# Nanobody variants against a Bacillales arsenical resistance operon repressor

Target sequence (possibly a single domain of the repressor): MNGMKPVEIFKALGNDTRLQILEWLKDPEKHFSPQPEEVSDFQQAGVCVTQFHKKLNVTQSTASQHLTILLRAGLVTAKRHGRWTYYKRNEEAFHQLKGMIEHDV

Starting nanobody (VHH): EVQLVESGGGLVQPGRSLTLSCAASGFTKQIGSMGWYRQAPGKQRELVAAIMYDHLDIADSVKGRFTISRDNAKNSIYLQMNSLRPEDTALYYCAAVVLRDDIFHRYWGQGTQVTVSS

A model of the two together, with the target as the first chain:
């Protein structure tokens, strides 16, 4: 499921933590620690799930819940590499949302 | 800055109806979605209803009783609340989500109190 779901988008955007996650994922090199060589390029690999709970200072379960909500809304994409899941901002979704907002006005 | 002004709250008896209004001003060209949240004392703010483009979302707890509508000419949304119950008592907030410079921004109104008393 890689399309946008408007209902889920509004729900996902109702929480300050999820807004913060999206802002960080706009420019992950400025916000996240370096990752191992094979996943070092955030644009290719994404940000490892473990980095979010540390940066937010919450449990990994809590961070994963936020990421799942963003994933279901189509605002992030997920990719498994080894035993870990990596997340990126869904740039196609943001492009589509910008187009829809500009036309609706 | 987007500014949201709610109106229409009040004290009503169970079974009655109210219509809440929310008028948006400021950067209304960039508003991607609008909706209503509510917060009862001691509880977390919860989504009641939202409009995003041509899609609607209504909370299960109020389906069949509440409806949401939009008047684009007035940059306003409305919440029609029918068959009100004491558990609907809450401070109702209008919210808007704007995508500006590739960042989502969420704005809140001041809130309007709805009290359903038996």

All structures and effects on binding were computed, and none was tested experimentally. Residues are numbered sequentially along each chain, without an antibody numbering scheme.

The site was mostly helical. It combined hydrophobic target residues near the N terminus (P6, I9, F10, L13) with others near the C terminus (F94, L97, M100, I101), and included the charged D16, K26, R89, K98 and D104. The nanobody met it with all three binding loops, CDR1 to CDR3, and some framework. Each mutant was built on the current lead, initially the starting design, and compared with it.

## D to E at position 102

In simulations of the complex, this mutant was predicted to bind about as favorably as the current lead, and it was set aside. In CDR3, D102 had formed salt bridges with target R89 and K98. The longer glutamate kept the R89 interactions, lost the K98 bridge and approached the like-charged target E91, apparently at little net cost.

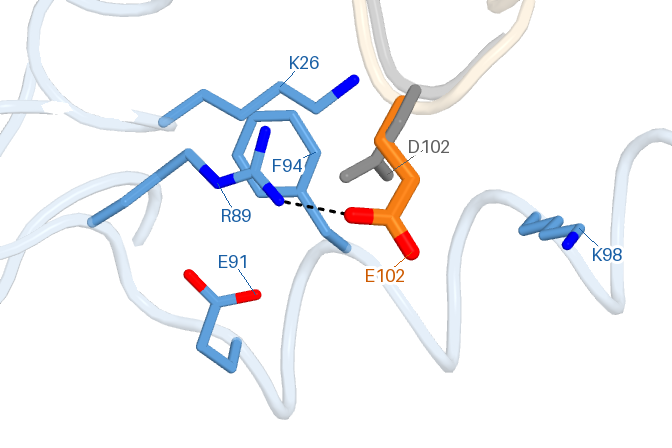
D to E at position 102 near target K26, R89, E91 and K98, with the old side chain gray, the new one orange and target residues blue. In every panel, a dashed line is a polar contact in that particular model; the discussion ignores those that don't recur across predictions.

## K to I at position 29

After this CDR1 mutation, predicted affinity was about the same, so K29 stayed. The lysine had only grazed target I101, and isoleucine found no lasting contact for its hydrophobic surface. A salt bridge from binder R70 to target D104 disappeared without evident penalty.

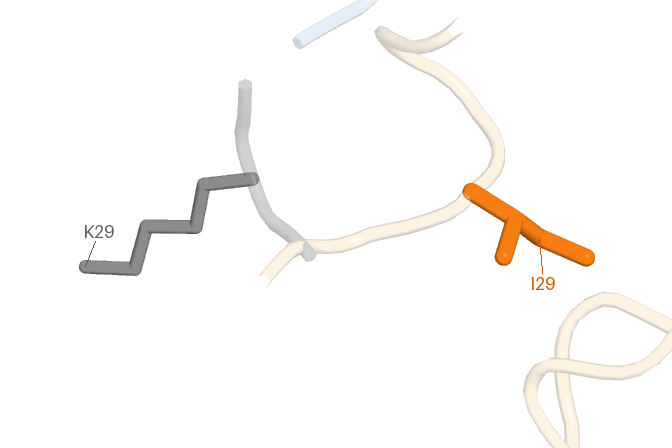
K to I at position 29, with the old binder superimposed on the new pose.

## Y to F at position 53

Modeled against the target, this mutant showed a large gain in affinity and became the current lead. In CDR2, Y53 had rested against target M100 and D104. Phenylalanine kept both and also reached target M1, L97 and I101. Burying a hydroxyl without a partner is costly, so removing it probably let the ring settle into this hydrophobic patch.

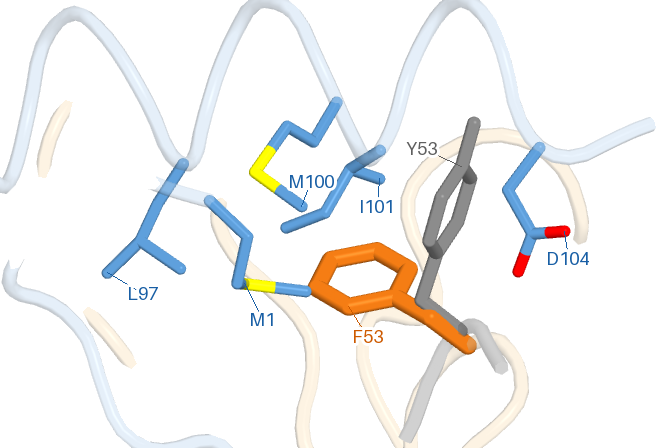
Y to F at position 53, with target M1, L97, M100, I101 and D104.

## L to I at position 56

The simulated mutant was expected to bind about as well as the current lead and was not kept. L56 in CDR2 had only brushed target V7, and its isomer made no persistent contact. Binder F53 lost touch with target M1, suggesting that this contact mattered little.

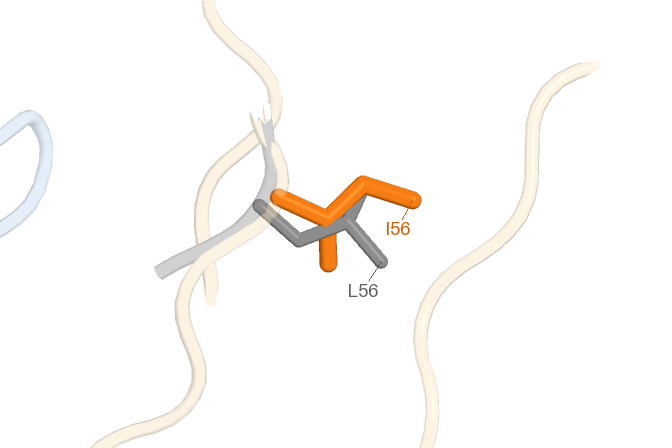
L to I at position 56, with the old binder overlaid on the new pose.

## D to G at position 102

With glycine here, computed affinity was essentially unchanged, and D102 remained. Removing the side chain eliminated the salt bridge to target R89 and the contact with target K26, but the backbone hydrogen bond to R89 survived. Salt bridges often barely repay the cost of shedding water, which may explain this tolerance.

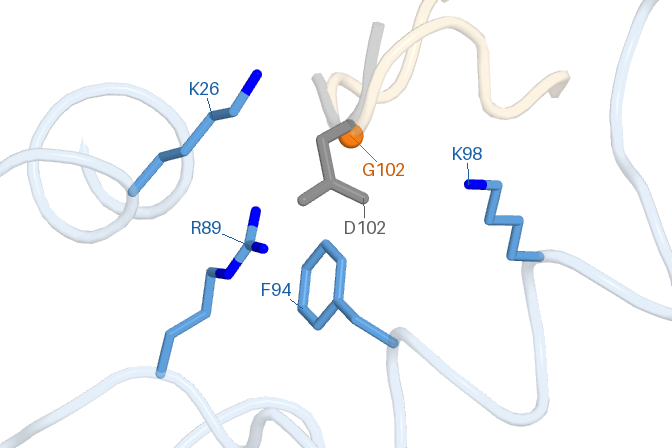
D to G at position 102, with target K26, R89, F94 and K98.

## M to W at position 52

The prediction for this mutant was a loss in affinity, so M52 stayed. The CDR2 methionine had lain against target P6 and I9. Tryptophan added target M1, F10 and L13, while neighboring binder F53 lost target L97. The rigid indole may have disturbed the loop's fit even as it touched more of the surface.

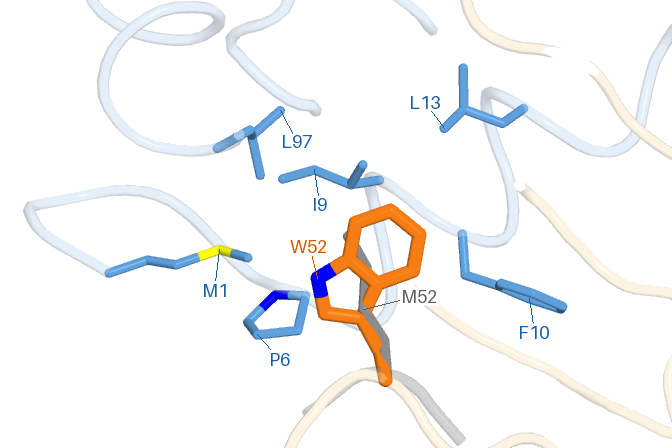
M to W at position 52, with target M1, P6, I9, F10, L13 and L97.

## R to K at position 106

In the modeled complex, this mutant was predicted to bind far less favorably than the current lead, and it was dropped. R106 in CDR3 had hydrogen-bonded to the backbone of target L13 and G14, touched G14, N15 and L19, and formed a salt bridge with D16. Lysine retained only the G14 and D16 interactions. Charge alone therefore seemed insufficient, and arginine's broad guanidinium group probably fitted this spot better than a compact amine.

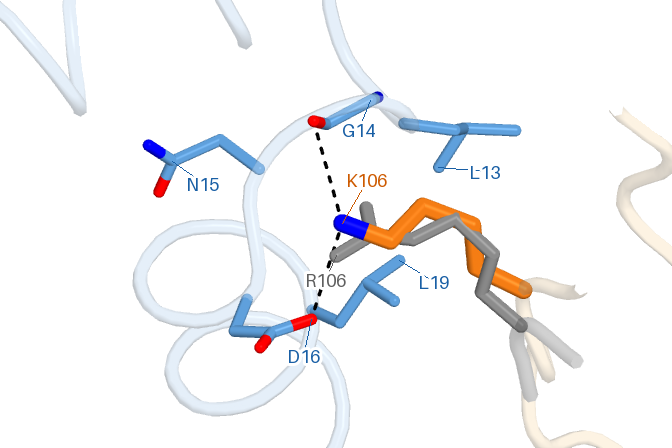
R to K at position 106, with target L13, G14, N15, D16 and L19.

## G to L at position 32

After this CDR1 mutation, predicted affinity was higher, and the mutant became the current lead. Glycine had scarcely reached target I101, whereas leucine sat against it. Elsewhere, binder F104 gained target L19, while binder Y37, F53 and D57 lost target F10, L97 and V7, respectively. The new hydrophobic coverage plausibly outweighed those losses.

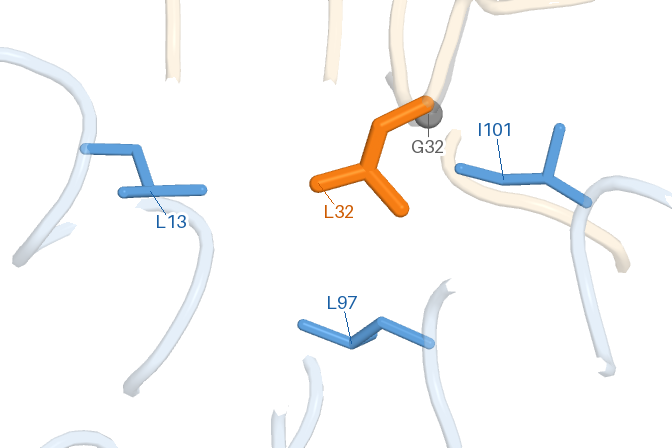
G to L at position 32, with target L13, L97 and I101.

## I to L at position 31

Evaluated against the target, this mutant showed no real change in computed affinity, and I31 stayed. Both isomers only skimmed target I101. Although adjacent to binder L32, this position appeared too peripheral for side-chain branching to matter.

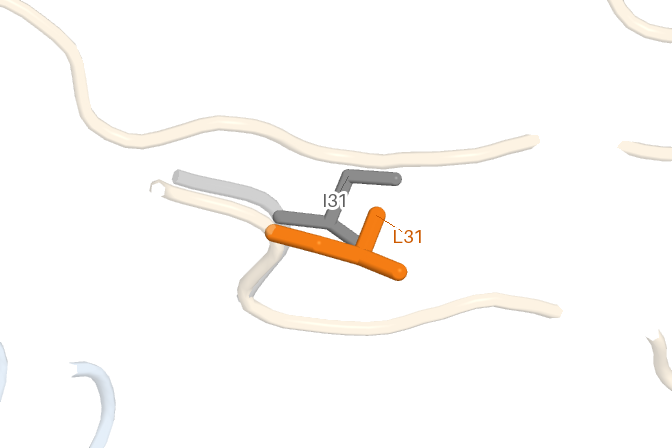
I to L at position 31 of the binder.

## L to T at position 32 and I to F at position 103

In simulation, the double mutant was predicted to bind less favorably than the current lead, and neither mutation was kept. T32 still touched target I101, though with a smaller, more polar side chain. In CDR3, F103 kept isoleucine's contact with target E23 and added K26, while binder L99 lost target K98. Poorer coverage of I101 or an awkwardly bulky ring could have been responsible, but the pair did not separate these effects.

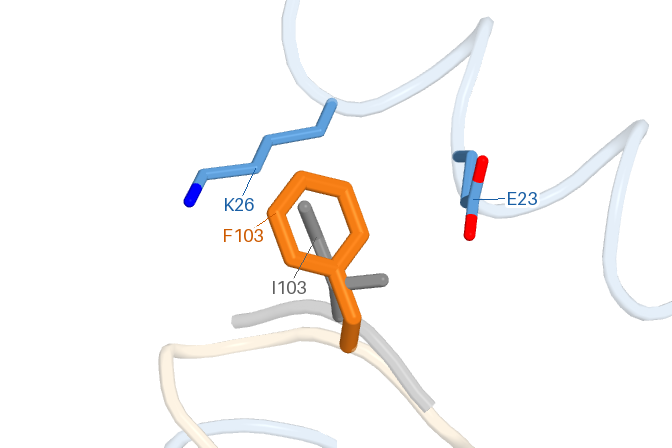
I to F at position 103, with target E23 and K26.

## D to T at position 101

Expected affinity was about the same after this mutation, which was not carried forward. Both aspartate and threonine hydrogen-bonded to target K26 through the CDR3 backbone. Such a bond requires no side-chain charge, which probably explains the tolerance.

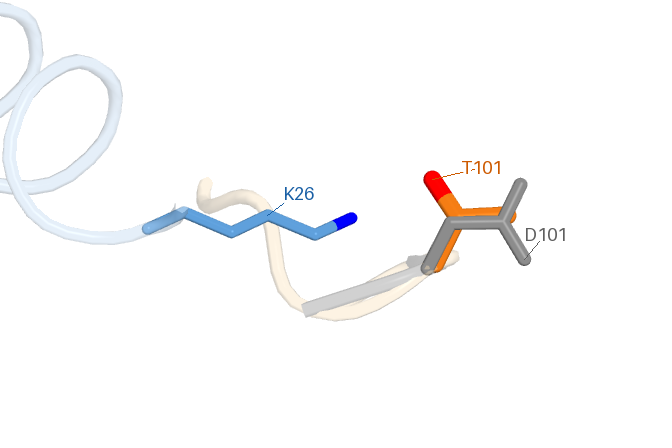
D to T at binder position 101, with target K26.

## I to E at position 103

Modeling gave this mutant a loss in affinity, so I103 remained. Isoleucine had leaned on target E23. Glutamate gained a salt bridge with target K26 but placed a negative charge beside E23, and binder D102 also came close to target E91. Repulsion likely outweighed the new ion pair.

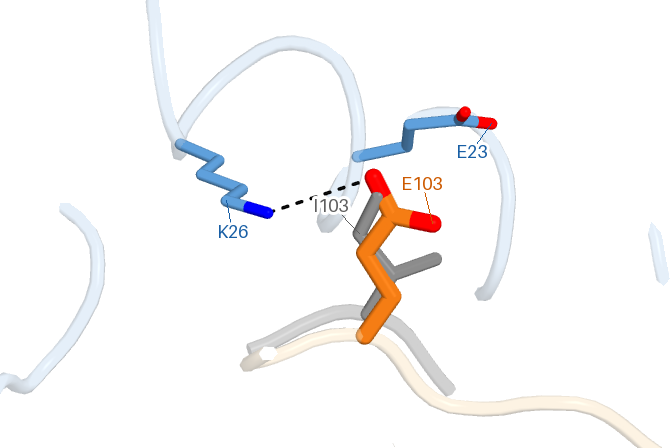
I to E at position 103, with target E23 and K26.

## F to R at position 53 and F to I at position 104

This double mutant was predicted to bind about as favorably as the current lead and was set aside. R53 kept target M100 but gave up I101 and D104. In CDR3, I104 kept target L13, L19 and F94 but gave up L22 and L97. Binder L32 and L99 picked up target L97, perhaps compensating, although the contacts did not fully explain why replacing both rings cost so little.

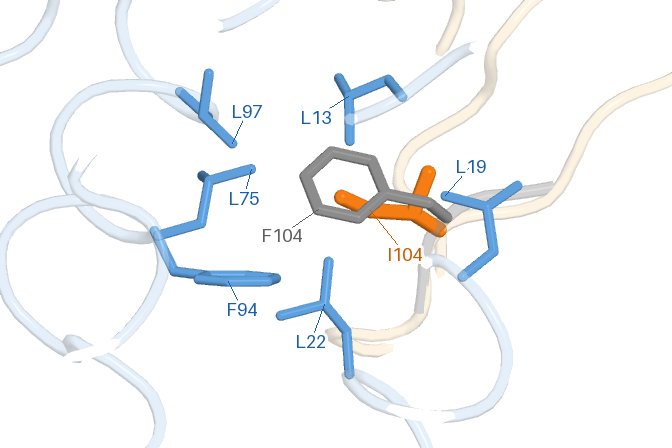
F to I at binder position 104, with target L13, L19, L22, L75, F94 and L97.

## L to I at position 56 and D to Y at position 57

After these CDR2 mutations, computed affinity was higher, and both entered the current lead. D57 had made only glancing contact with target V7 and F10, whereas tyrosine lay against both. I56 just grazed F10. An aromatic ring should suit these nonpolar residues better than a carboxylate. Since I56 alone had been neutral earlier, Y57 was the likelier contributor, although it was never tested separately.

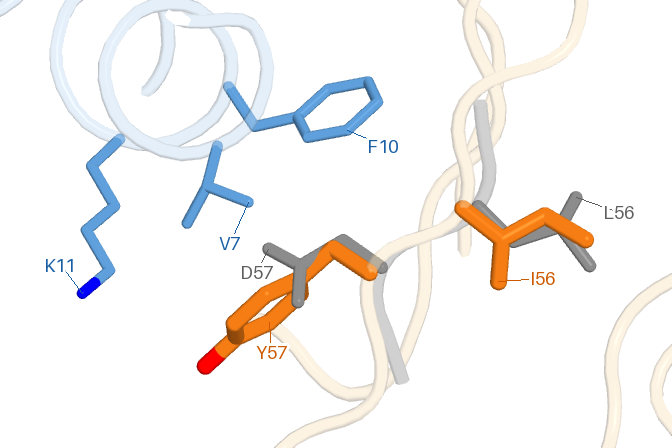
D to Y at position 57 and L to I at position 56, with target V7, F10 and K11.

## Q to G at position 30

The calculation for this mutant showed no appreciable change in affinity, and Q30 stayed. Glutamine and glycine were both at the margin of target I101, so this CDR1 side chain appeared to contribute little.

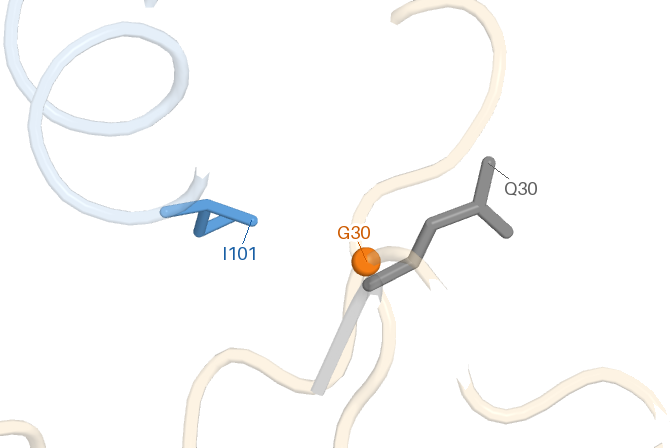
Q to G at position 30, with target I101.

## S to I at position 33

In simulations with the target, this mutant was predicted to bind more favorably than the current lead, which it replaced. Serine in CDR1 had touched target F10, and isoleucine spanned both F10 and L13, probably filling the hydrophobic surface more completely. Binder L32 also gained target L97, and framework N72 hydrogen-bonded to the backbone of target V105. Binder R106 lost its hydrogen bond to target L13, so that bond by itself seemed dispensable.

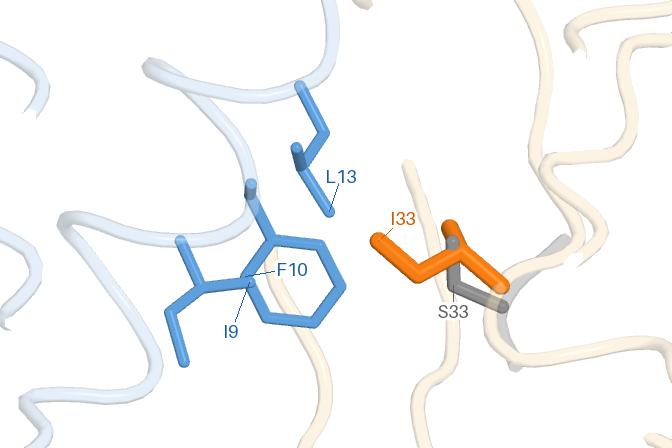
S to I at position 33, with target I9, F10 and L13.

## H to M at position 55

Predicted affinity was lower after this CDR2 mutation, and H55 was retained. Histidine had contacted target P6 and F10, but methionine reached only P6. The bond from binder N72 to target V105 also vanished. A flat ring may have fitted beside F10 better than a flexible chain.

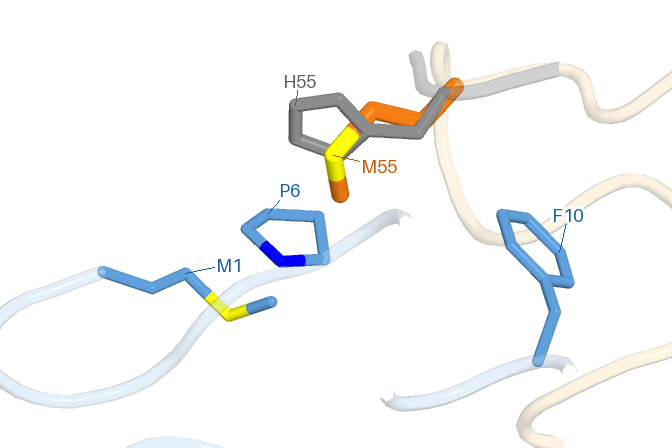
H to M at position 55, with target M1, P6 and F10.

## R to F at position 106

Modeled against the target, this mutant showed a large loss in affinity and was rejected. Phenylalanine touched target F10, L13 and G14, but could form neither the D16 salt bridge nor the hydrogen bond to the G14 backbone. Together with the lysine result, this suggested that the site favored arginine's combination of charge, reach and hydrogen-bond geometry.

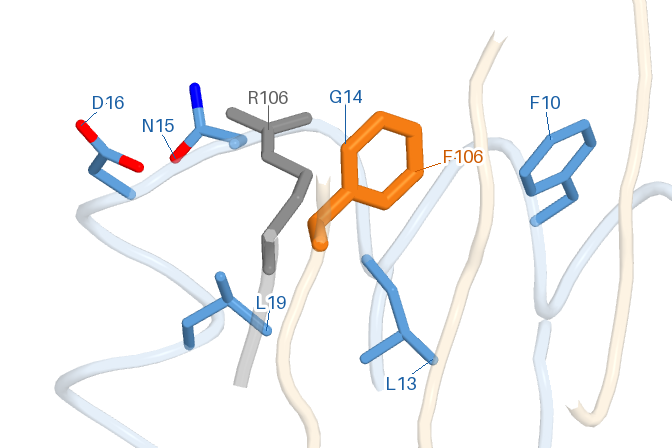
R to F at position 106, with target F10, L13, G14 and D16.

## D to G at position 102, in a different background

The simulated mutant was again expected to bind about as favorably as the current lead, and D102 stayed. Glycine gave up the salt bridges to target R89 and K98 but preserved the backbone hydrogen bond to R89. Binder L99 and F104 gained target L97, possibly offsetting the loss. That backbone bond had persisted with every residue tried here.

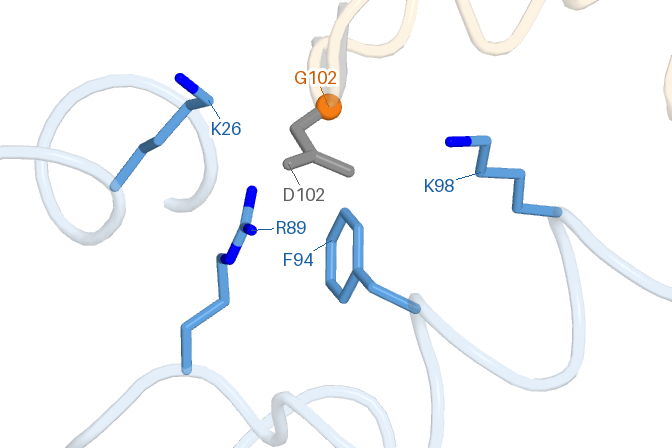
D to G at position 102, with target K26, R89, F94 and K98.

## The resulting design and the target's preferences

The best design overall carried G to L at position 32, S to I at position 33, Y to F at position 53, L to I at position 56 and D to Y at position 57. It was predicted to bind far better than the start, and its interface was modeled with confidence.

Final sequence: EVQLVESGGGLVQPGRSLTLSCAASGFTKQILIMGWYRQAPGKQRELVAAIMFDHIYIADSVKGRFTISRDNAKNSIYLQMNSLRPEDTALYYCAAVVLRDDIFHRYWGQGTQVTVSS

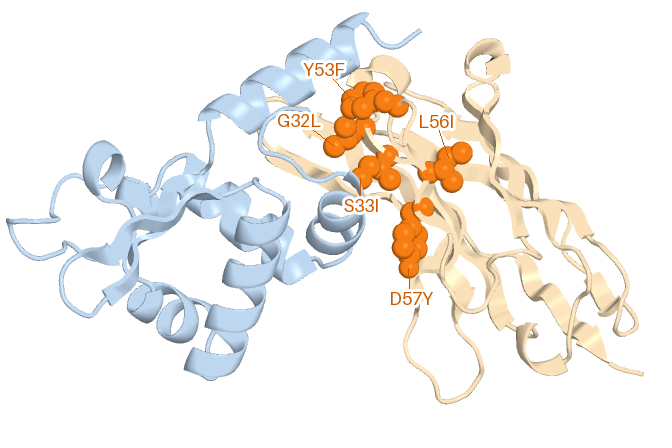
The whole final complex, with the target pale blue, the binder pale orange and side chains that differ from the start as orange spheres.

The predictions favored hydrophobic coverage of both helical patches. Around target L97, M100 and I101, they preferred leucine at binder position 32 and phenylalanine over tyrosine at 53. Around target P6, F10 and L13, they favored isoleucine at 33, flexible methionine at 52, histidine at 55 and, probably, tyrosine at 57. Binder L99 and F104 extended the nonpolar contact to target F94, although L99 was never varied and the rings at 53 and 104 could be replaced together with little predicted change.

Among polar contacts, the strongest preference was for arginine at binder position 106, facing target G14 and D16. Binder positions 101 and 102 hydrogen-bonded through their backbones and tolerated the substitutions tried, as did the peripheral positions 29 to 31 and 56.

The predictions argued against replacing binder R106, even with lysine, and against tryptophan at 52, methionine at 55 or a negative charge at 103 beside target E23. They favored added contact where the side chain's size and polarity also suited the surface it met.